The target is a protein of the C_GCAxxG_C_C family from Bacillota, and the sequence shown may be just one domain of it. The site is a largely acidic surface made of helices and adjoining loops.

Target sequence: MGLSQKKEPEEEDMLRDNVKKYYLEQDYNCAETILRCIDEEYGIGLTEDDFKLVSAFGGGMGCGSSCGALCGAMAALGRLTVNTRAHATDGFKDTCADLVEAFRNKLGNTDCSELVKVYKKDDVRCLETVCLAADVFEEFYKKNVTK

The starting design is an 85-residue helical minibinder: QLAGLSSEELAQMMDYLARTYAYGLEDLERERRKRGPEGFSPEEEAEAAMKDARKRVRKFLRIHGLPPLSDEEVEEIARRFLALQ

A model of the two together, with the target as the first chain:
């Protein structure tokens, strides 16, 4: 413990470390969860109303379509990299496609209906999917955006 | 400039600390609840706040690909930030 004079070793926090507190403890859906994790890590400064913009992406938009965690991550990417509008942001379309491809390579699919067959568990639902999405976003952002 | 950071980099770091401060307060509240009704002493509260601020200074550096700072430099920035809150 480093409460007094003792120096602690530097810990490396992972983006996924906060998924459980939002997804399981606070009962946010996968899209809301990943966006909150990203806001907390990268200091975007989102308001409570801003998070509601991604609520509809949960459960693959309610119908097993595109993964809510991926869509939440895409919303974060836009907020972190677009200055005025998408078409004025050089290479933005390619950056978006690259993030989606990184997600597909790591998880095997982008569709909620397919991912649940692989990752969903009765007790923790899609926890693993959201954690893997966080890993993908963190690795992708460090490698491709912060340069 | 402080600790080899440009004035722009330092301003960005202070802004980052400000935008993530509420999350640090939430973390402290969760830890206080684990302690039960007695909570933290004032000294423990201050140390927990410093620990969180140091963590966020180091996080900013990693996120932006900046070289790590010495422990003394991190402490000074964290102290300066908390004094403004």
């Amino acid at each position: 413990m480093g409460l007094s004079q003792k120096k602690e070793p530097e810990e490396e926090d992972m983006l996924r470390d906060n998924v459980k507190k939002y997804y399981l403890e606070q009962d946010y859906n996968c899209a809301e969860t990943i966006l909150r994790c990203i806001d907390e890590e990268y200091g975007i400064g989102l308001t409570e109303d801003d998070f509601k913009l991604v609520s509809a992406f949960g459960g693959g938009m309610g119908c097993g379509s595109s993964c809510g965690a991926l869509c939440g991550a895409m919303a974060a990417l836009g907020r972190l990299t677009v200055n005025t509008r998408a078409h004025a942001t050089d290479g933005f379309k390619d950056t978006c496609a690259d993030l989606v491809e990184a997600f597909r390579n790591k998880l095997g699919n982008t569709d909620c209906s397919e991912l649940v067959k692989v990752y969903k568990k009765d007790d923790v639902r899609c926890l693993e999917t959201v954690c893997l999405a966080a890993d993908v976003f963190e690795e992708f952002y460090k490698k491709n955006v912060t340069k | 400039q402080l600790a080899g950071l440009s004035s722009e980099e330092l301003a960005q770091m202070m802004d980052y600390l400000a935008r993530t401060y509420a999350y640090g307060l939430e973390d402290l509240e969760r830890e206080r609840r684990k302690r039960g009704p007695e909570g933290f002493s004032p000294e423990e509260e201050a140390e927990a706040a410093m620990k969180d601020a140091r963590k966020r200074v180091r996080k900013f550096l990693r996120i932006h690909g900046l070289p790590p700072l010495s422990d003394e430099e991190v402490e000074e920035i964290a102290r300066r930030f908390l004094a403004l809150q």

At the outset, the binder's first helix lies against target residues D39 to G43 and reaches K21 and E25, while its second helix meets target E41, Y42 and acidic residues near the N-terminus. Each round mutates the best design so far, called the reference. All structures, and all judgments of whether binding rises, falls or holds, come from computation rather than measurement.

## Round 1: Y21R/A22P

Assuming the binder acquires Y21R/A22P, the complex is predicted to be far less stable. Neither first-helix residue has a steady target contact beforehand, and the variant cannot be placed reliably on the target. Proline lacks the amide hydrogen that a helix needs, so distortion is a plausible cause, although Y21R may contribute. The starting design remains the reference.

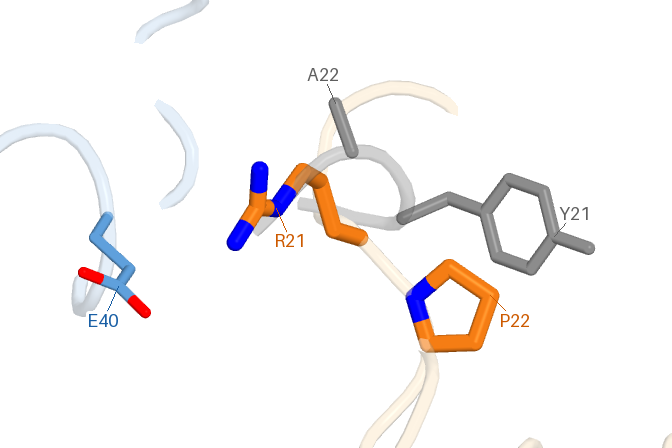
Binder mutations Y21R/A22P near target E40, with old side chains in gray, new ones in orange and target residues in blue. Only one of the repeated predictions is pictured each time, with dashes for its possible hydrogen bonds; a bond that most other predictions lack is treated as absent in the text.

## Round 2: A11E/A49L

Binding-wise, the A11E/A49L variant is predicted to be improved, and it becomes the reference. Position 11 in the first helix and position 49 in the second make no steady target contact before or after, and binder D71 loses its salt bridge to target K7. The contacts do not explain the gain.

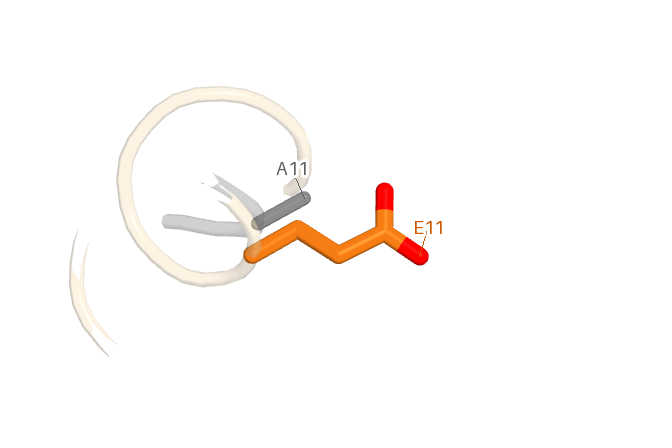
Binder mutation A11E, with no target residue close enough to be drawn.

## Round 3: Y16F/R62I

For Y16F/R62I, we'd expect much weaker binding than the reference's. Binder Y16, in the first helix, hydrogen-bonds to the backbone of target E41 and rests against Y42 and G43. Binder R62, in the second, forms a salt bridge with E41. The mutations remove both the hydroxyl and the charge, and no dependable binding position emerges. Either loss could matter, and both mutations are dropped.

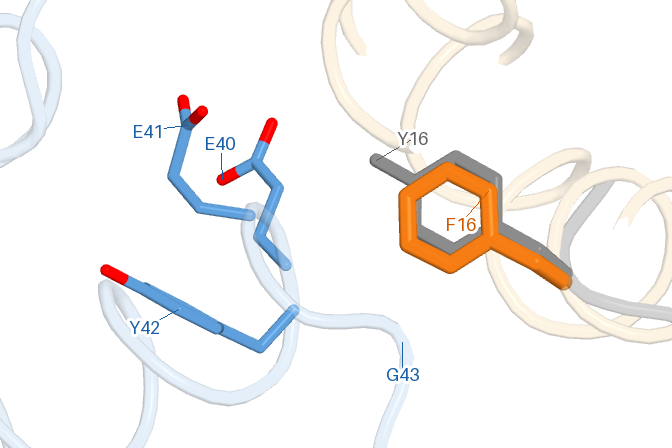
Binder mutation Y16F beside target E40, E41, Y42 and G43.

## Round 4: D27Q

The predicted effect of D27Q on target engagement is negligible, so the reference stays. Binder D27, in the first helix, pairs with target K21 but also sits near the like-charged E40. Neutral glutamine only grazes K21. An attraction and a repulsion disappear together, and they may roughly cancel.

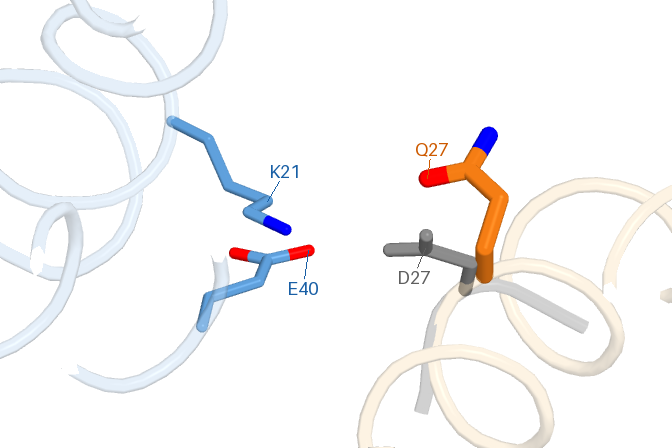
Binder mutation D27Q with target K21 and E40.

## Round 5: R19K/R30Y

The binder bearing R19K/R30Y is predicted to engage the target less tightly than the reference does. Both positions are in the first helix. Lysine at 19 still lies against target G43 and G45 but lacks arginine's hydrogen bond to the G43 backbone. Binder R30 leans on target K21, despite their like charges, and forms a salt bridge with E25, whereas tyrosine holds on to neither. The binder shifts on the target, and the pair is discarded.

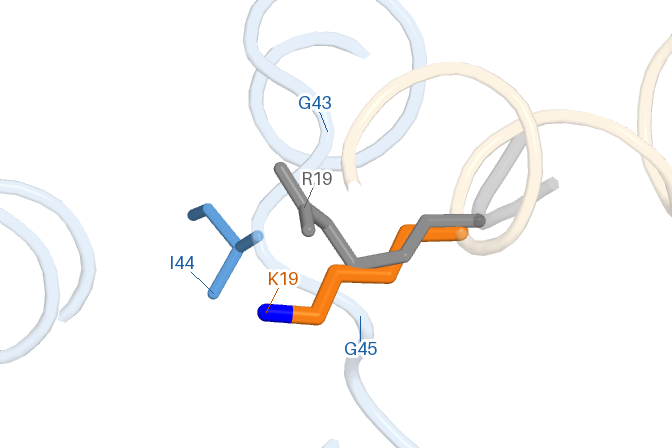
Binder mutation R19K at the target loop of G43, I44 and G45.

## Round 6: R19K

With R19K alone, the modelled complex is about as stable as before, and the reference is unchanged. The hydrogen bond to target G43 again disappears while contact with G43 and G45 persists, so that bond appears dispensable. By inference, the loss in round 5 comes mainly from R30Y, which cannot pair its side chain with target E25 as arginine does.

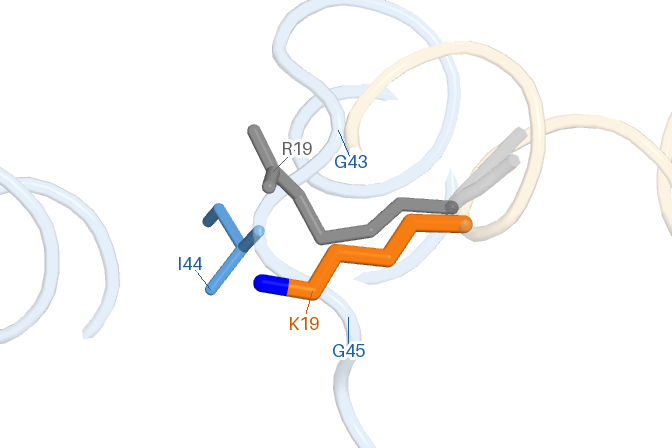
Binder mutation R19K, on its own, beside target G43, I44 and G45.

## Round 7: R30W/R62K

Predicted binding is severely impaired in the R30W/R62K variant, which is not kept. The original arginines form salt bridges with target E25 and E41, respectively, and the variant has no reliable placement. Lysine preserves the charge at 62, while tryptophan replaces the charge at 30 with a bulky ring. This fits the suspected cost of R30Y, though R62K cannot be cleared.

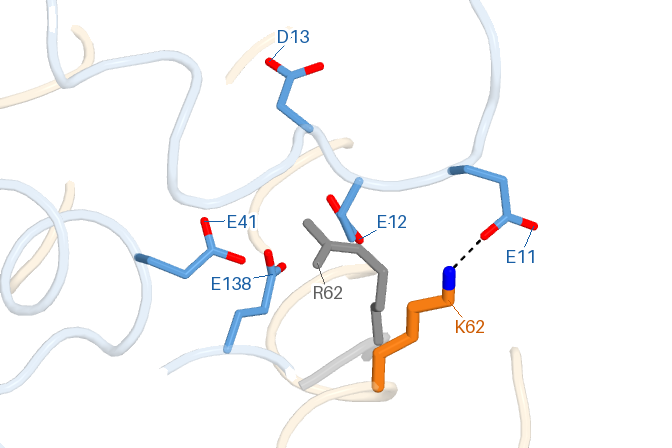
Binder mutation R62K among target E11, E12, D13, E41 and E138.

## Round 8: Y23N/P68V

We'd expect Y23N/P68V to bind far more weakly than the reference, which stands. Binder Y23, in the first helix, hydrogen-bonds to target D39 and lays its ring against D39 and E40. Binder P68 sits in a loop without steady target contact. How the variant would dock is uncertain. Asparagine probably lacks the reach and surface of tyrosine, but losing proline could also alter the loop.

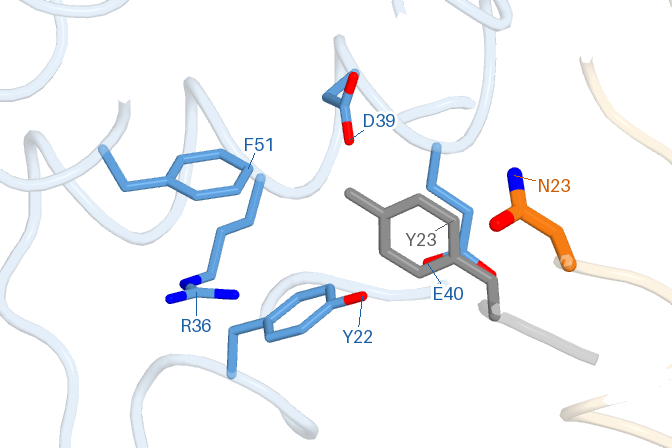
Binder mutation Y23N near target Y22, R36, D39, E40 and F51.

## Round 9: I63Y

I63Y improves predicted target engagement and joins the reference. Isoleucine at this second-helix position sits against target E41 and Y42. Tyrosine keeps that contact and adds a hydrogen bond to E41, plausibly suiting a spot that offers both an aromatic neighbor and a polar partner.

Nearby, binder R56 trades its salt bridge with target E40 for hydrogen bonds to the E40 and E41 backbone. Binder R62 loses its bridge to E41, which suggests that this bridge is not essential.

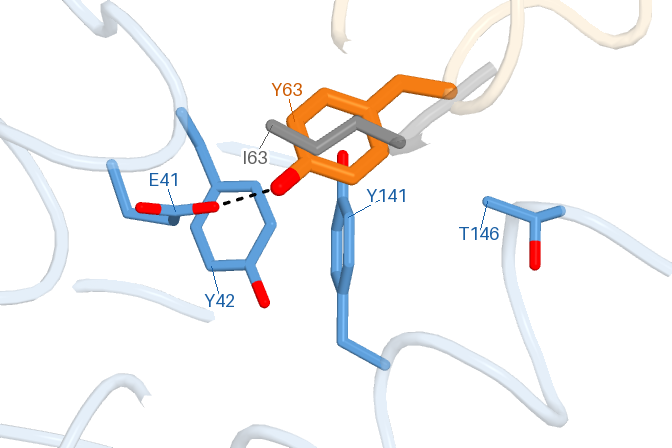
Binder mutation I63Y with target E41, Y42, Y141 and T146.

## Round 10: G24A

The binder bearing G24A is predicted to hold the target more tightly, and the mutation is carried forward. Neither residue makes a steady target contact, so the explanation may lie within the binder. Alanine favors helices more than glycine does and could steady the first helix right beside binder Y23.

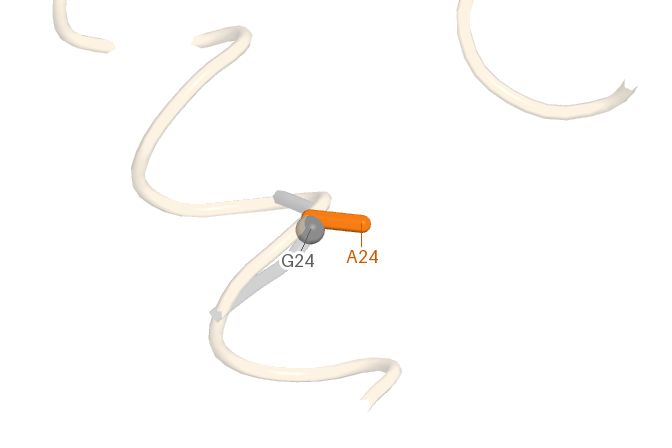
Binder mutation G24A, with no target residue near enough to appear.

## Round 11: L49A/K51R

If the binder acquires L49A/K51R, the complex is expected to be much less stable. In the second helix, position 49 stays clear of the target, and arginine at 51 loses lysine's faint contact with target E8. Binder R56 also loses its hydrogen bonds to the E40 and E41 backbone. Leucine 49 may support this helix, but its role is not isolated. Both mutations are set aside.

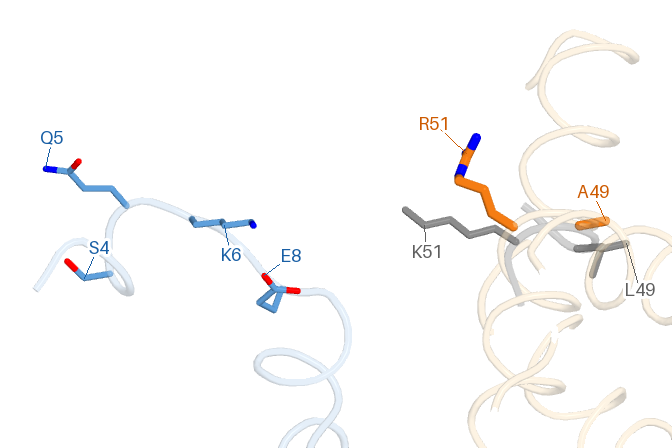
Binder mutations K51R and L49A, with target S4, Q5, K6 and E8.

## Round 12: R19H/R56N

In predicted binding, the R19H/R56N variant is greatly impaired and is not retained. Histidine at 19 hydrogen-bonds to the backbone of target D39 instead of G43, touching both but no longer G45. Asparagine at 56 loses arginine's hold on the E40 and E41 backbone, probably being too short.

The binder shifts, and its R30 moves from target K21 to Q26. New contacts from binder K34 to target E25 and binder K55 to target E10 evidently do not compensate.

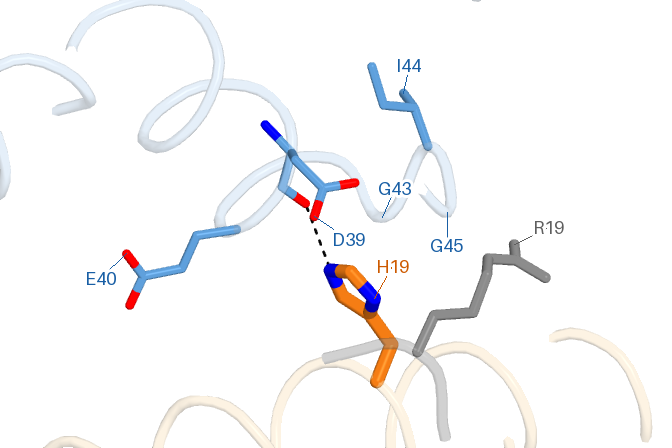
Binder mutation R19H with target D39, E40, G43, I44 and G45.

## Round 13: Y23F/R58I

For Y23F/R58I, we'd expect binding far below the reference's, so neither mutation is kept. Phenylalanine at 23 still touches target E40 but loses tyrosine's hydrogen bond to D39 and its contact with D39 and Y22. Second-helix position 58 has no steady contact in either design. Elsewhere, binder R19 leaves target G45, and binder K55 meets target D13. Together with round 8, this suggests that the Y23 hydroxyl matters, although both tests include another mutation.

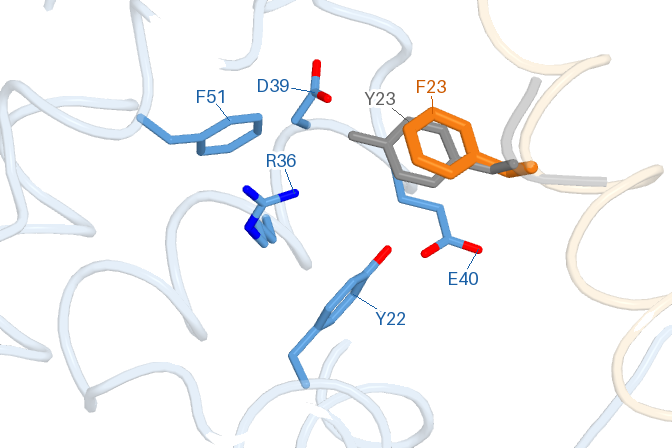
Binder mutation Y23F near target Y22, R36, D39, E40 and F51.

## Round 14: Y16R/L28Y

The computed effect of Y16R/L28Y on target engagement is a large reduction, and the reference holds. Binder L28, in the first helix, has no steady target contact, and the variant finds no trustworthy placement. Arginine can donate hydrogen bonds, but it may not reproduce the fit of binder Y16 against target E41, Y42 and G43. A larger residue at 28 could also disturb the fold.

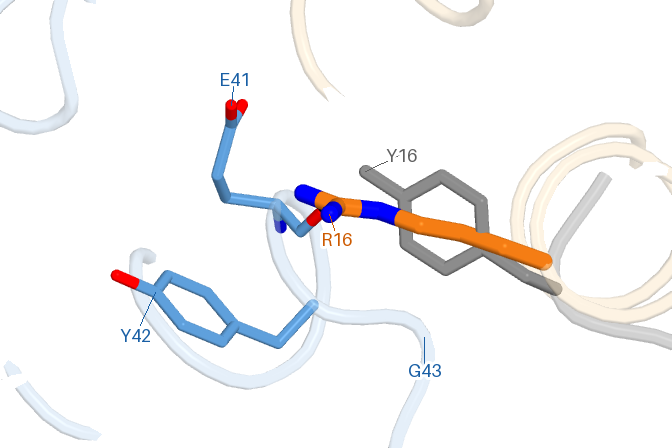
Binder mutation Y16R beside target E41, Y42 and G43.

## Round 15: E26A/H64Q

The binder bearing E26A/H64Q is predicted to engage the target more tightly and becomes the reference. First-helix position 26 makes no steady contact either way. In the second helix, glutamine at 64 turns histidine's glancing contact with target K147 into a hydrogen bond. Binder Y63 now also rests on target Y141 and forms a backbone-to-backbone hydrogen bond with K147. This hold on the target's C-terminus may explain the gain, though removing negative charge at 26 could help too.

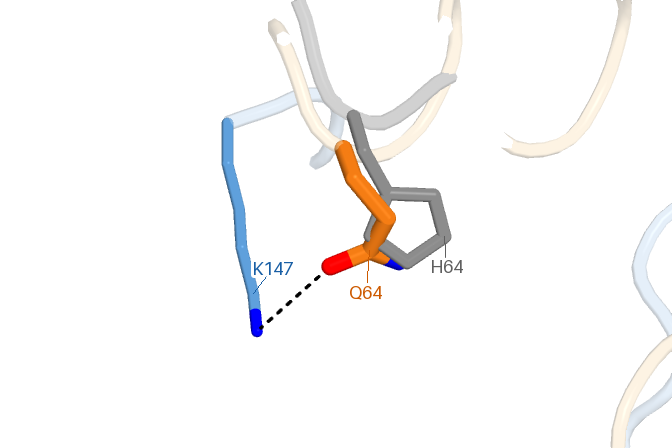
Binder mutation H64Q with target K147.

## Round 16: A48Y

Assuming the binder acquires A48Y, the modelled complex is about as stable as before. Neither side chain at this second-helix position makes a steady target contact, so the added ring seems tolerated but unproductive. The reference keeps alanine.

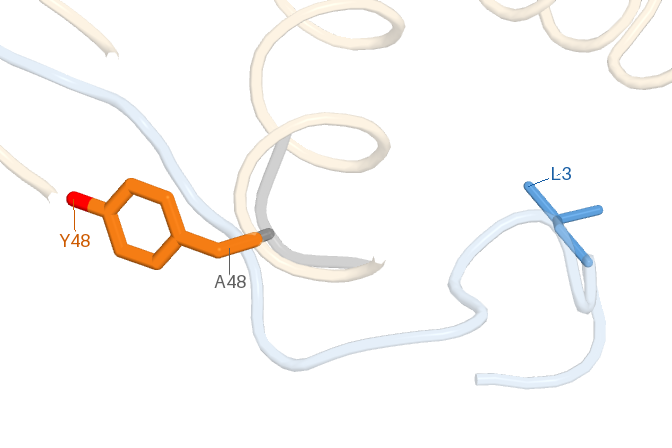
Binder mutation A48Y near target L3.

## Round 17: R35H

Binding-wise, the R35H variant is predicted to be essentially unchanged, and it is not adopted. Neither arginine nor histidine at this first-helix position has a lasting contact with the target. Positive charge here appears to contribute little, even against an acidic site.

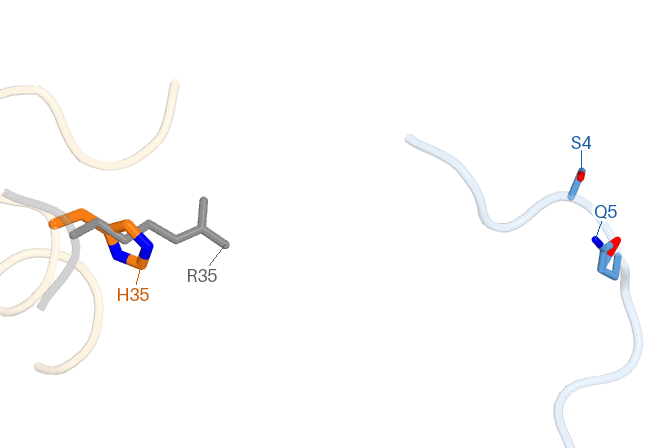
Binder mutation R35H near target S4 and Q5.

## Round 18: T20I/F40H

For T20I/F40H, we'd expect much weaker binding, and the reference stays. Binder T20, in the first helix, brushes target E40 and G43, and isoleucine adds only a light touch on D39. Loop position 40 of the binder has no steady contact either way. Binder R56 gains a salt bridge with target E41, but binder Y63 loses its contacts with target Y141 and K147. Either mutation might subtly reposition the helices, though the local contacts do not show how.

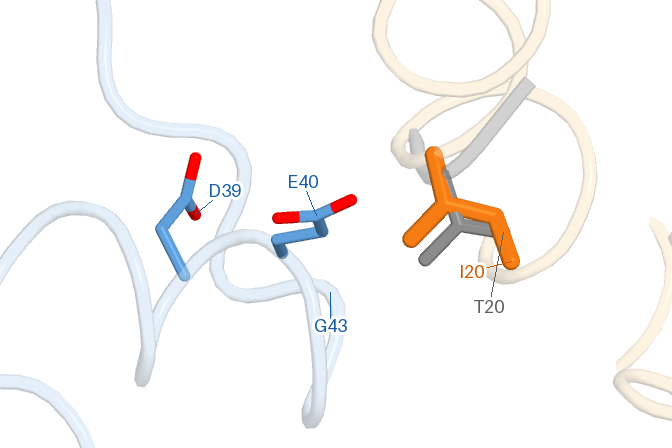
Binder mutation T20I with target D39, E40 and G43.

## Round 19: E31R/R56E

E31R/R56E sharply reduces predicted target engagement and is discarded. Binder E31, in the first helix, has no steady contact, whereas binder R56 hydrogen-bonds to the backbone of target E40 and E41. The variant cannot be docked with confidence. Glutamate cannot donate those bonds and would bring negative charge to acidic neighbors, a likely cause, although E31R is not tested alone.

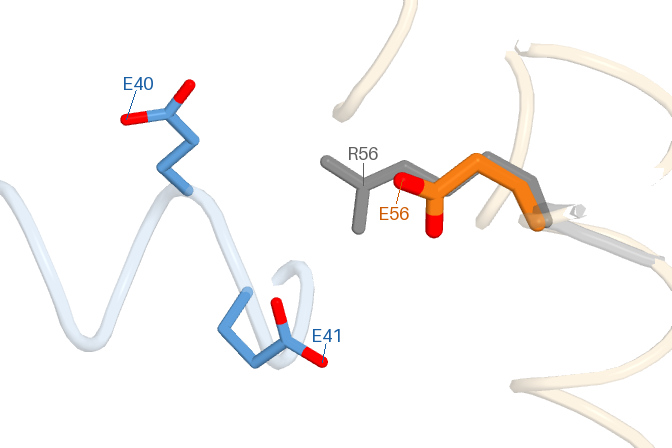
Binder mutation R56E near target E40 and E41, with the variant laid onto the earlier design's pose.

## What the target wants

The best design is the reference from round 15, which carries A11E/G24A/E26A/A49L/I63Y/H64Q. Its interface is modelled with confidence, and its predicted binding is far better than the starting design's.

Final sequence: QLAGLSSEELEQMMDYLARTYAYALADLERERRKRGPEGFSPEEEAEALMKDARKRVRKFLRYQGLPPLSDEEVEEIARRFLALQ

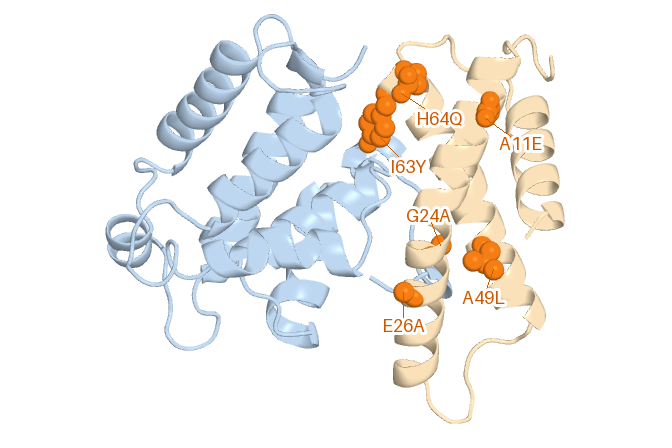
The whole final complex, with the target in pale blue, the binder in pale orange and side chains that differ from the start as orange spheres.

The predictions favor a binder that surrounds target D39 to G43 with side chains offering both surface contact and hydrogen bonds. Tyrosine suits binder positions 16, 23 and 63, reaching the target's E41 backbone, D39 and E41, respectively. The evidence is cleanest at 63, which is tested alone. Next to it, glutamine at binder 64 accompanies an extension of the interface to target Y141 and K147.

Long, positive side chains are favored where they have partners: binder R56 at the target's E40 and E41 backbone, R30 at target E25, and the unvaried K55 and K59 at target D13, with K59 also reaching E41. Binder position 19 accepts arginine or lysine, and 27 accepts aspartate or glutamine. Away from the interface, the predictions favor alanine over glycine at binder 24, and the combination of E11 and L49.

The mutations to avoid are inferred mostly from pairs, so individual blame is tentative. The predictions disfavor replacing the binder's tyrosines at 16 or 23, putting an aromatic residue at 30, shortening the side chain or reversing the charge at 56, and placing proline within the first helix.